The starting design was an antibody Fv with no well-defined position on its target, a ribbon-helix-helix domain-containing protein from Rhodospirillales. Every structure and change in binding described here was computed, not measured.

Target sequence: MPPRSKRLSGNATPGESPQIIRNVTVLGQRTSVRLEPEMWDALLDVCRREGRSVHEVCSRIAQAKPPAASLTAAIRVFLLSYFRRAATEQGHARAGHGDGRAGVMERTFPGTPATPLSPPASAVPLPPSS

Starting design: VH: QVQLQESGPGLVKPSETLSLTCTVSGFDILVDEWHWVRQAPGKGLEWLGVIIDENNPHYNTPFTSRLTISVDTSKNQFSLKLSSVTAADTAVYYCAREDLPSEFHWGQGTLVTVSS VL: EIVLTQSPDFQSVTPKEKVTITCRASQSVDEQLHWYQQKPDQSPKLLIKHASTLESGIPSRFSGSGSGTDFTLTINSLEAEDAATYYCQQNKSFPFTFGQGTKLEIK

Predicted structure:
């Protein structure tokens, strides 16, 4: 599981949605980006994995988005696509998706601590009925 | 507990290059932006420039021909070089880190005097 | 370049009075305007961030308001230690710019 950024504490106003504002330089222009903490975590995870700054990633998203879409909407769709393309059936199985295990829905809700992936284990064949 | 610390010569001769280094604790090249600001004696604050990641500097217009800002991530440092200095470049120089909420965290400042 | 113009340049003020400093931007900076206090021989100290959010540890007598091009810093009951120079600063667009400063003195 990628580490949380050490600087993600927010400046949210009481009584408003829990979003964090950051000025990001997008295509040479400073833009205020307002995203939920979980979205900032995911965006920074992408930045670290790809070795690119948040400013460069947001600029590429801004160039690729449909003209009618807001930048923040485009960032959220990009993040969903990025992580969903990395999802595997084995990853779903390790997370307990689709097998009726207790707590999957609760572990997935925003604001719940991320569940660490199990370490790779030596191959252990599943029972034939699995 | 010092987050940013400027260092460099306090006296520079006219026509030479002013060179300063800022040492930063908690350095994060992927999200932080590193700025230089100066203040001439008795004058207001003047933004000099920023470096975003290792390769994306932006300089204030009067300084584009003389200013270089660079980063050395292996030393947790970013640097300023200002060439061809004159007495007008005498100032307190501040380094600053702009974090994810876009707040400046200032160094203590260092006076650089340009004099023969 | 976005020019920030403060008013007044200088004001001599009696303790306990209300003080208002304005900052006008030549173009919209949305809410990306910040207020700093600077005393002699000190680094600038952040008072108000994002136009109206009070920085942690700053007395509640300080407040900020505005958006777009017109901004106000208010000190609701001036204390002697508030004698300083005040600057607005925008970080919406490069180059970042500061207002020319407002010097407050105590009568």
């Amino acid at each position: 599981m990628p580490p949380r950024s050490k600087r993600l504490s927010g400046n949210a106003t009481p009584g408003e949605s829990p979003q964090i504002i950051r000025n990001v330089t997008v295509l040479g222009q400073r833009t205020s980006v307002r995203l939920e903490p979980e979205m900032w975590d995911a965006l920074l995870d992408v930045c670290r994995r790809e070795g690119r700054s948040v400013h460069e990633v947001c600029s590429r998203i801004a160039q690729a988005k449909p003209p009618a879409a807001s930048l923040t909407a485009a960032i959220r769709v990009f993040l969903l696509s990025y992580f969903r393309r990395a999802a595997t059936e084995q990853g779903h199985a390790r997370a307990g998706h689709g097998d009726g295990r207790a707590g999957v829905m609760e572990r997935t809700f925003p604001g719940t601590p991320a569940t660490p992936l199990s370490p790779p284990a030596s191959a252990v064949p599943l029972p034939p009925s699995s | 507990q010092v987050q940013l610390q400027e260092s460099g010569p306090g006296l520079v001769k006219p026509s030479e290059t002013l060179s300063l280094t800022c040492t930063v604790s908690g350095f994060d090249i992927l999200v932080d932006e590193w700025h230089w600001v100066r203040q001439a004696p008795g004058k207001g604050l003047e933004w000099l420039g920023v470096i975003i990641d290792e390769n994306n500097p932006h300089y204030n217009t009067p300084f584009t021909s003389r200013l270089t800002i660079s980063v050395d991530t292996s030393k947790n440092q970013f640097s300023l070089k200002l060439s061809s200095v004159t007495a007008a470049d005498t100032a307190v120089y501040y380094c600053a880190r702009e974090d994810l909420p876009s707040e400046f965290h200032w160094g203590q400042g260092t006076l650089v005097t340009v004099s023969s | 370049e976005i020019v920030l113009t403060q008013s007044p340049d200088f004001q001599s003020v009696t303790p306990k009075e209300k003080v208002t400093i304005t900052c006008r931007a030549s173009q919209s900076v949305d809410e990306q305007l910040h207020w700093y206090q600077q005393k002699p021989d000190q680094s600038p100290k952040l008072l108000i961030k994002h136009a109206s959010t009070l920085e942690s540890g700053i007395p509640s007598r300080f407040s900020g308001s505005g958006s777009g091009t017109d901004f106000t810093l208010t000190i609701n009951s001036l204390e002697a230690e508030d004698a300083a120079t005040y600057y607005c600063q925008q970080n919406k667009s490069f180059p970042f710019t500061f207002g020319q400063g407002t010097k407050l003195e105590i009568k």

Residues are numbered sequentially along each chain, not by an antibody convention. Binder residues are marked VH or VL, and unmarked ones belong to the target. Each design was made from and compared with the best so far, called the baseline.

VH S102G, in CDR-H3, was predicted to bind worse than the starting design. Glycine removes a hydroxyl and frees the backbone, but neither version had a reliable pose, so contacts could not explain the loss. The serine stayed.

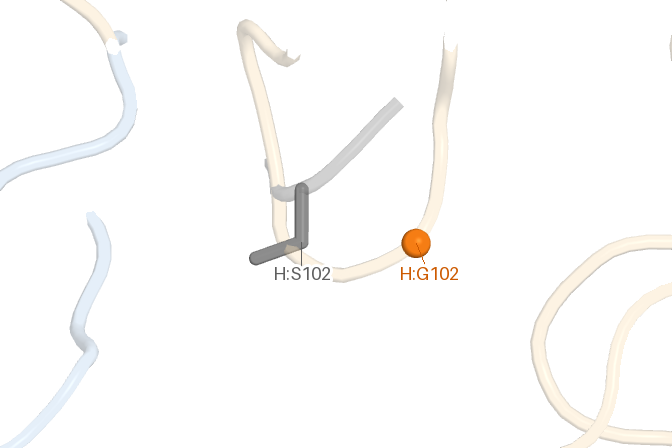
VH S102G, with the old binder laid onto the new pose, the old side chain gray and the new residue orange; target residues, blue elsewhere, are too distant to be drawn. Throughout, dashed lines are the polar contacts of just the one model drawn; only those that persist from model to model count as bonds in the text.

With VH L30F, in CDR-H1, predicted binding was about the same. Trading one hydrophobic side chain for a larger, aromatic one left the Fv's placement uncertain, and the baseline did not change.

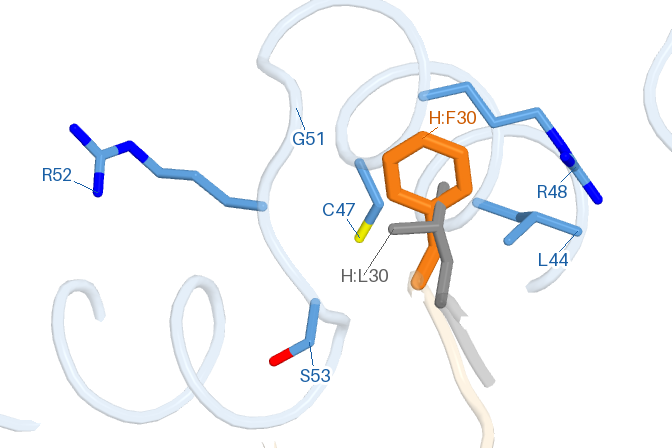
VH L30F with target residues including Leu44, Cys47, Arg48 and Arg52.

A design combining VH F27I, VH L100P and VL S93T was predicted to bind worse. It removed an aromatic ring from CDR-H1, restricted the CDR-H3 backbone and added a methyl group in CDR-L3. There were no dependable contacts to interpret, and the effects could not be separated. None was kept.

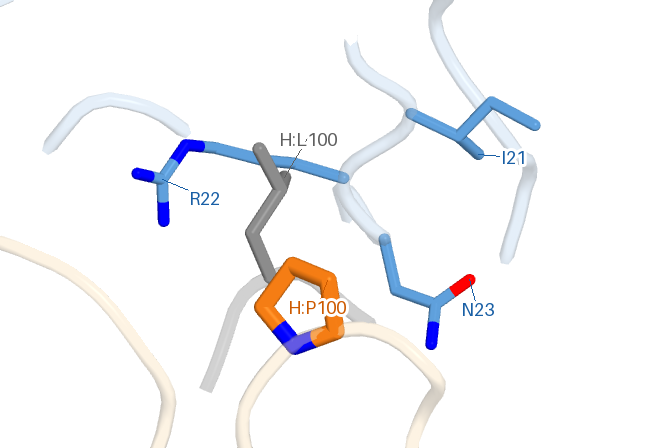
VH L100P near target Ile21, Arg22 and Asn23, with the old binder laid onto the new pose.

VH G26A together with VL F94Y was predicted to bind better and became the baseline. The Fv now took a defined pose, in which VL Tyr94 of CDR-L3 lay against target Arg30 and hydrogen-bonded to it. VH Ala26, in CDR-H1, made no consistent contact. Tyrosine offers arginine both a flat ring and a hydroxyl, making it the likelier contributor, though alanine may have helped by stiffening its loop.

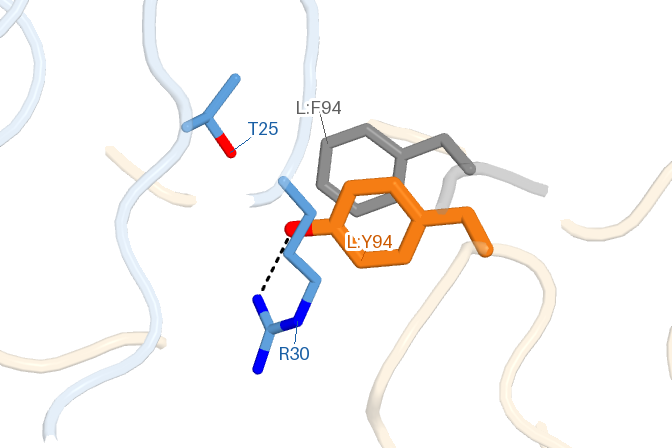
VL F94Y beside target Thr25 and Arg30.

The pair VH D32Y and VH D53Y was predicted to bind far worse and was dropped. In the baseline, VH Asp32 of CDR-H1 only grazed target Arg22, and VH Asp53 of CDR-H2 just reached Ser53. With the tyrosines, the defined pose disappeared. Added bulk or lost negative charge near an arginine-rich surface could have been responsible, so light contact was no guarantee of tolerance.

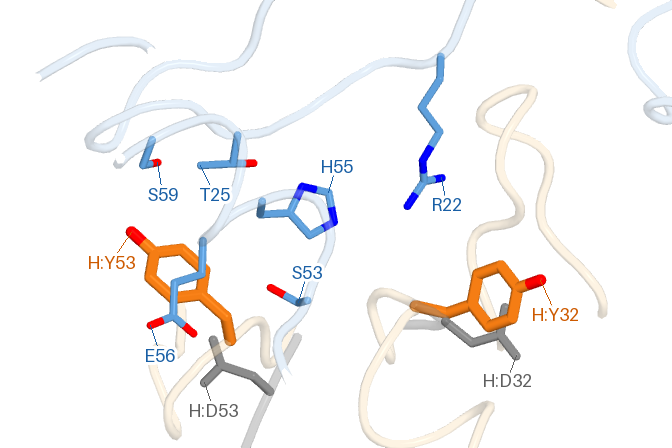
VH D32Y and VH D53Y with target residues including Arg22, Ser53, His55 and Glu56.

VH L30Y left predicted binding essentially unchanged. Leucine had rested against target Gly51, Arg52 and Ser53, and tyrosine extended that patch to Arg48. Both made the same backbone-to-backbone hydrogen bond with Val54. The longer reach brought no evident benefit, and leucine remained.

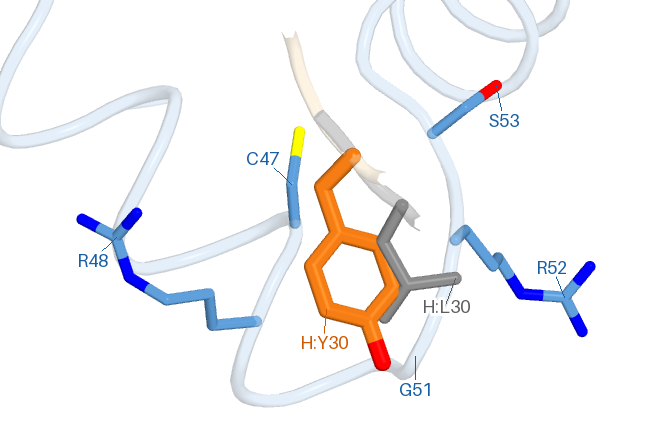
VH L30Y among target Cys47, Arg48, Gly51, Arg52 and Ser53.

The VL Y94D design was predicted to bind far worse. It gave up the tyrosine that had packed against and hydrogen-bonded to target Arg30, and it could no longer be placed reliably. Aspartate might seem a natural partner for arginine, but its charge apparently could not replace the ring's surface and reach. The baseline kept tyrosine.

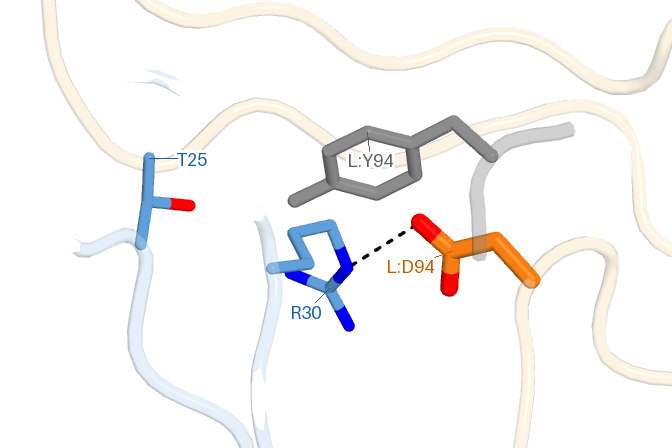
VL Y94D with target Thr25 and Arg30.

VH E33M, in CDR-H1, was predicted to bind better and was carried forward. Glutamate had formed salt bridges with target Arg22 and Arg30, hydrogen-bonded to His55, and lain against Arg22 and His55. Methionine kept only the packing on His55, and the pose shifted. VH Leu30 now met Arg48, and VH His58 met Gly28. The backbone of VH Val31 switched its hydrogen bond from Arg22 to His55, while that residue lost touch with Leu44 and VH Asp28 lost a salt bridge to Arg48. Burying charged groups means stripping away their water, so a flexible, nonpolar side chain in an adjusted pose may have been the better bargain.

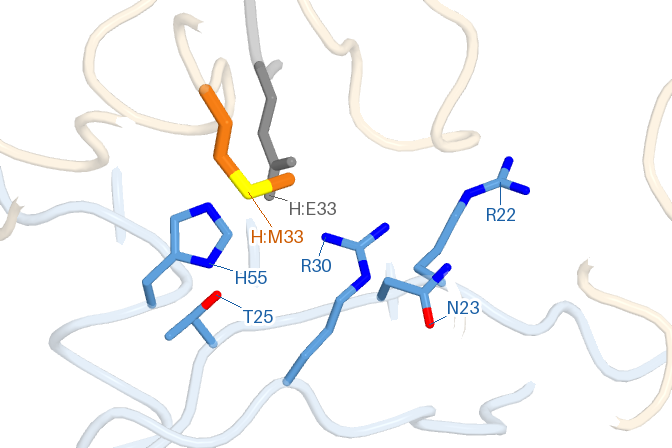
VH E33M with target Arg22, Asn23, Thr25, Arg30 and His55.

With VH L100E, the Fv was predicted to bind far worse, and the baseline stood. This CDR-H3 leucine had nestled against target Arg22 and Leu44, whereas the glutamate design found no settled pose. The spot probably called for a nonpolar group against Leu44 and the hydrocarbon stem of Arg22, despite the positive charge nearby.

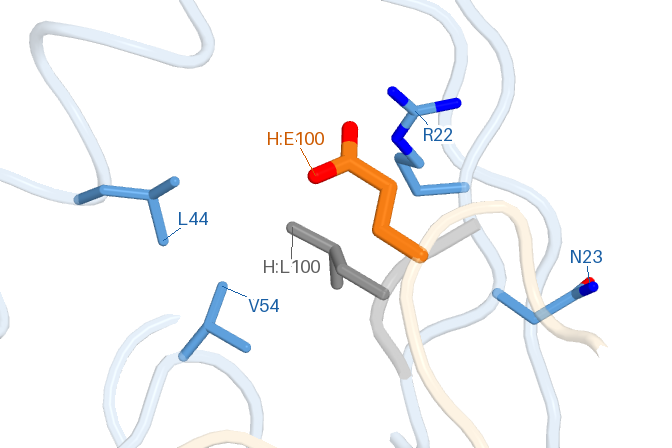
VH L100E laid onto the earlier pose, with target Arg22, Asn23, Leu44 and Val54.

VH E98W, in the same loop, was predicted to bind far worse and was discarded. Glutamate had made a salt bridge with target Arg30, and with bulky, neutral tryptophan the pose became uncertain. This charge pair may have mattered more than those at VH 33, although crowding could also explain the result.

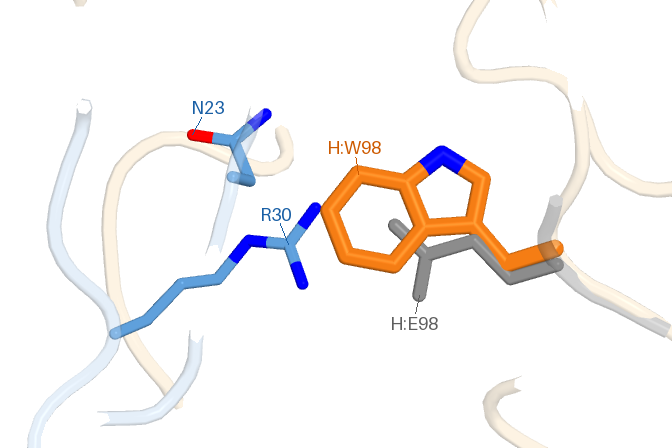
VH E98W laid onto the earlier pose, with target Asn23 and Arg30.

The VH L30N design was predicted to bind better and took over as the baseline. Leucine had been touching target Cys47, Arg48 and Arg52. Asparagine retained the Cys47 contact and the main-chain bond to Val54, and added hydrogen bonds to the backbones of Cys47 and Arg52. Its amide probably helped by satisfying exposed backbone groups, which leucine's side chain cannot do.

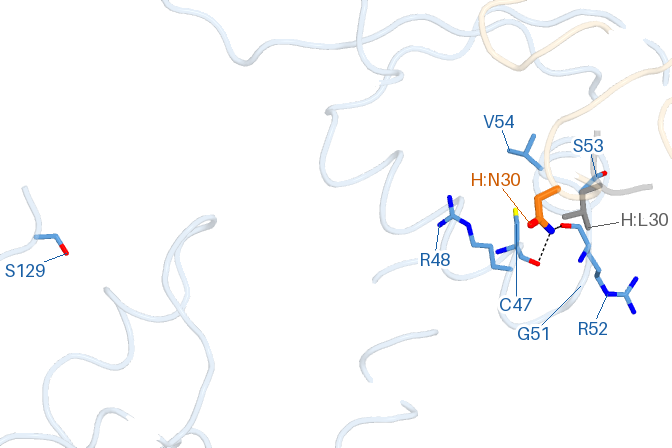
VH L30N with target residues including Cys47, Arg48, Arg52 and Val54.

Together, VH N30F, VL Q32E and VL N91I gave a design predicted to bind better, and all three were kept. VH Phe30 exchanged the amide's hydrogen bonds for packing across target Cys47, Arg48 and Gly51, preserving the backbone bond to Val54. In CDR-L1, VL Glu32 hydrogen-bonded to Asn23 as glutamine had, and in CDR-L3, VL Ile91 maintained a backbone hydrogen bond to Arg30. Broader packing or extra negative charge near a basic target might have helped, but this design did not show that phenylalanine alone beat asparagine.

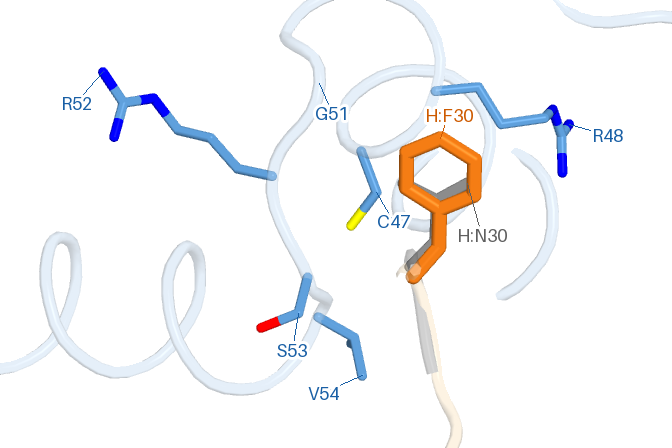
VH N30F with target residues including Cys47, Arg48, Gly51 and Val54.

VH I52P, in CDR-H2, was predicted to bind worse, so isoleucine stayed. Both residues sat against target Thr25 and His55, leaving the loss unexplained by contacts. Proline may have strained the local backbone.

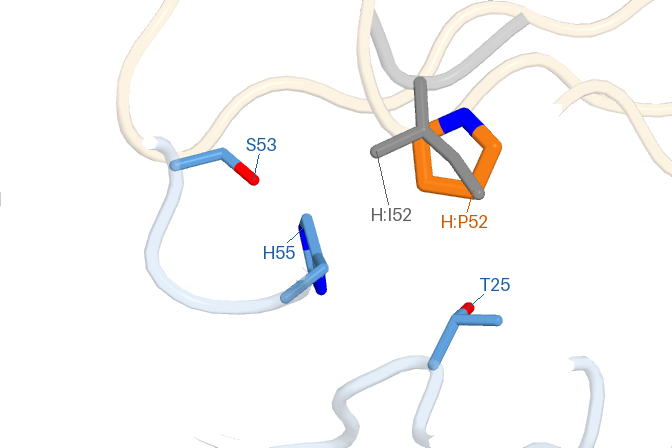
VH I52P beside target Thr25, Ser53 and His55.

Carrying VL Y94H, the Fv was predicted to bind worse. In the baseline, tyrosine lay against target Thr25 and Arg30 and hydrogen-bonded to Thr25, while histidine only brushed them. As with aspartate, a shorter polar side chain seemed unable to fill the space. Tyrosine was retained.

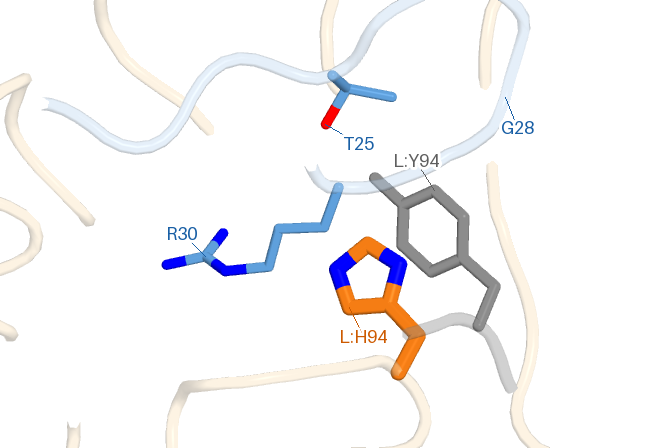
VL Y94H near target Thr25, Gly28 and Arg30.

VH V31T with VH H58I was predicted to bind better and became the baseline. VH Thr31, in CDR-H1, kept the backbone hydrogen bond to target His55, and VH Ile58, in CDR-H2, rested on Gly28 as histidine had. These unchanged contacts did not explain the gain, and neither mutation was tried alone.

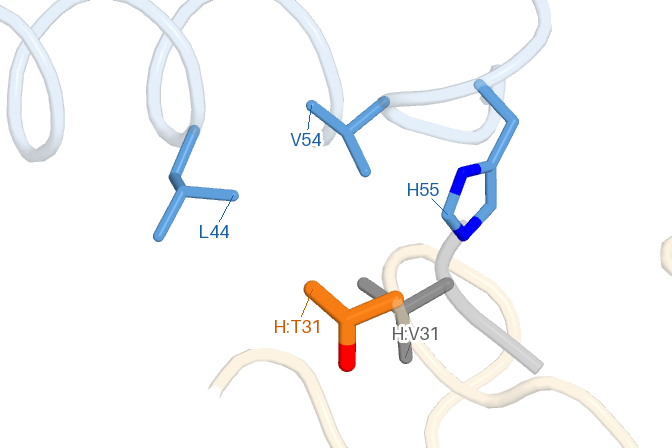
VH V31T with target Leu44, Val54 and His55.

The combination of VH L100W and VL Y94E was predicted to bind far worse and was not kept. It replaced the leucine lying on target Arg22 and Leu44, along with the tyrosine that by now packed against and hydrogen-bonded to both Thr25 and Arg30. No reliable pose remained. Tryptophan may have been too large, but given the earlier aspartate result, an acid at VL 94 could have been enough.

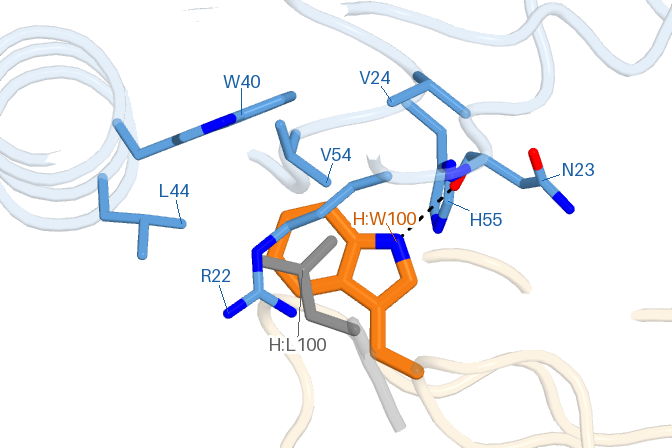
VH L100W with target residues including Arg22, Trp40, Leu44 and Val54.

The best design overall therefore carried VH G26A, L30F, V31T, E33M and H58I, with VL Q32E, N91I and F94Y. It had a confidently modelled interface and was predicted to bind far better than the starting design.

Final design: VH: QVQLQESGPGLVKPSETLSLTCTVSAFDIFTDMWHWVRQAPGKGLEWLGVIIDENNPIYNTPFTSRLTISVDTSKNQFSLKLSSVTAADTAVYYCAREDLPSEFHWGQGTLVTVSS VL: EIVLTQSPDFQSVTPKEKVTITCRASQSVDEELHWYQQKPDQSPKLLIKHASTLESGIPSRFSGSGSGTDFTLTINSLEAEDAATYYCQQIKSYPFTFGQGTKLEIK

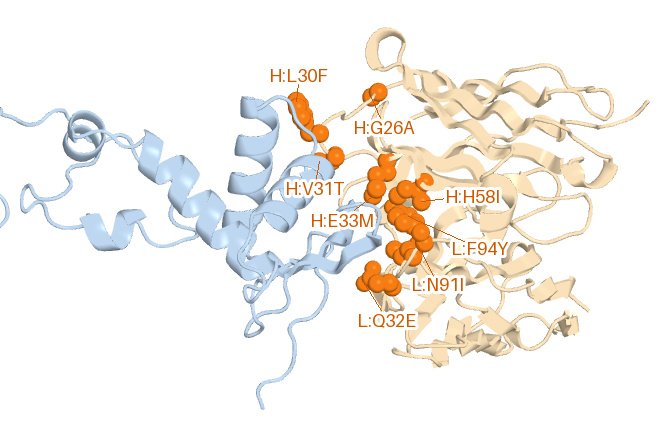
The whole final complex, with the target pale blue, the binder pale orange and side chains that differ from the start as orange spheres.

The predictions favored a binder spanning the target's strand residues Arg22, Asn23, Thr25 and Arg30 and the largely helical patch from Leu44 to His55. Target Arg30 was the hub, held by a salt bridge from VH Glu98, the ring and hydroxyl of VL Tyr94, packing from VL Phe96, and hydrogen bonds from VH Ser102 and the VL Ile91 backbone. VL Glu32 added a salt bridge to Arg7 and a hydrogen bond to Asn23, though its own effect was never isolated.

Elsewhere, the models preferred nonpolar side chains of moderate size: VH Leu100 on Arg22 and Leu44, VH Met33 on His55, and VH Ile52 on Thr25 and His55. The CDR-H1 backbone engaged Val54 and His55, while VH 30 accommodated either a hydrogen-bonding amide or an aromatic ring.

The changes to avoid, by these predictions, were shorter polar or acidic residues at VL 94, glutamate at VH 100, tryptophan at VH 98, proline at VH 52, glycine at VH 102, and paired tyrosines at VH 32 and 53. Even on this arginine-rich target, acids were favored only in particular places, and not at the expense of a well-fitted leucine or tyrosine.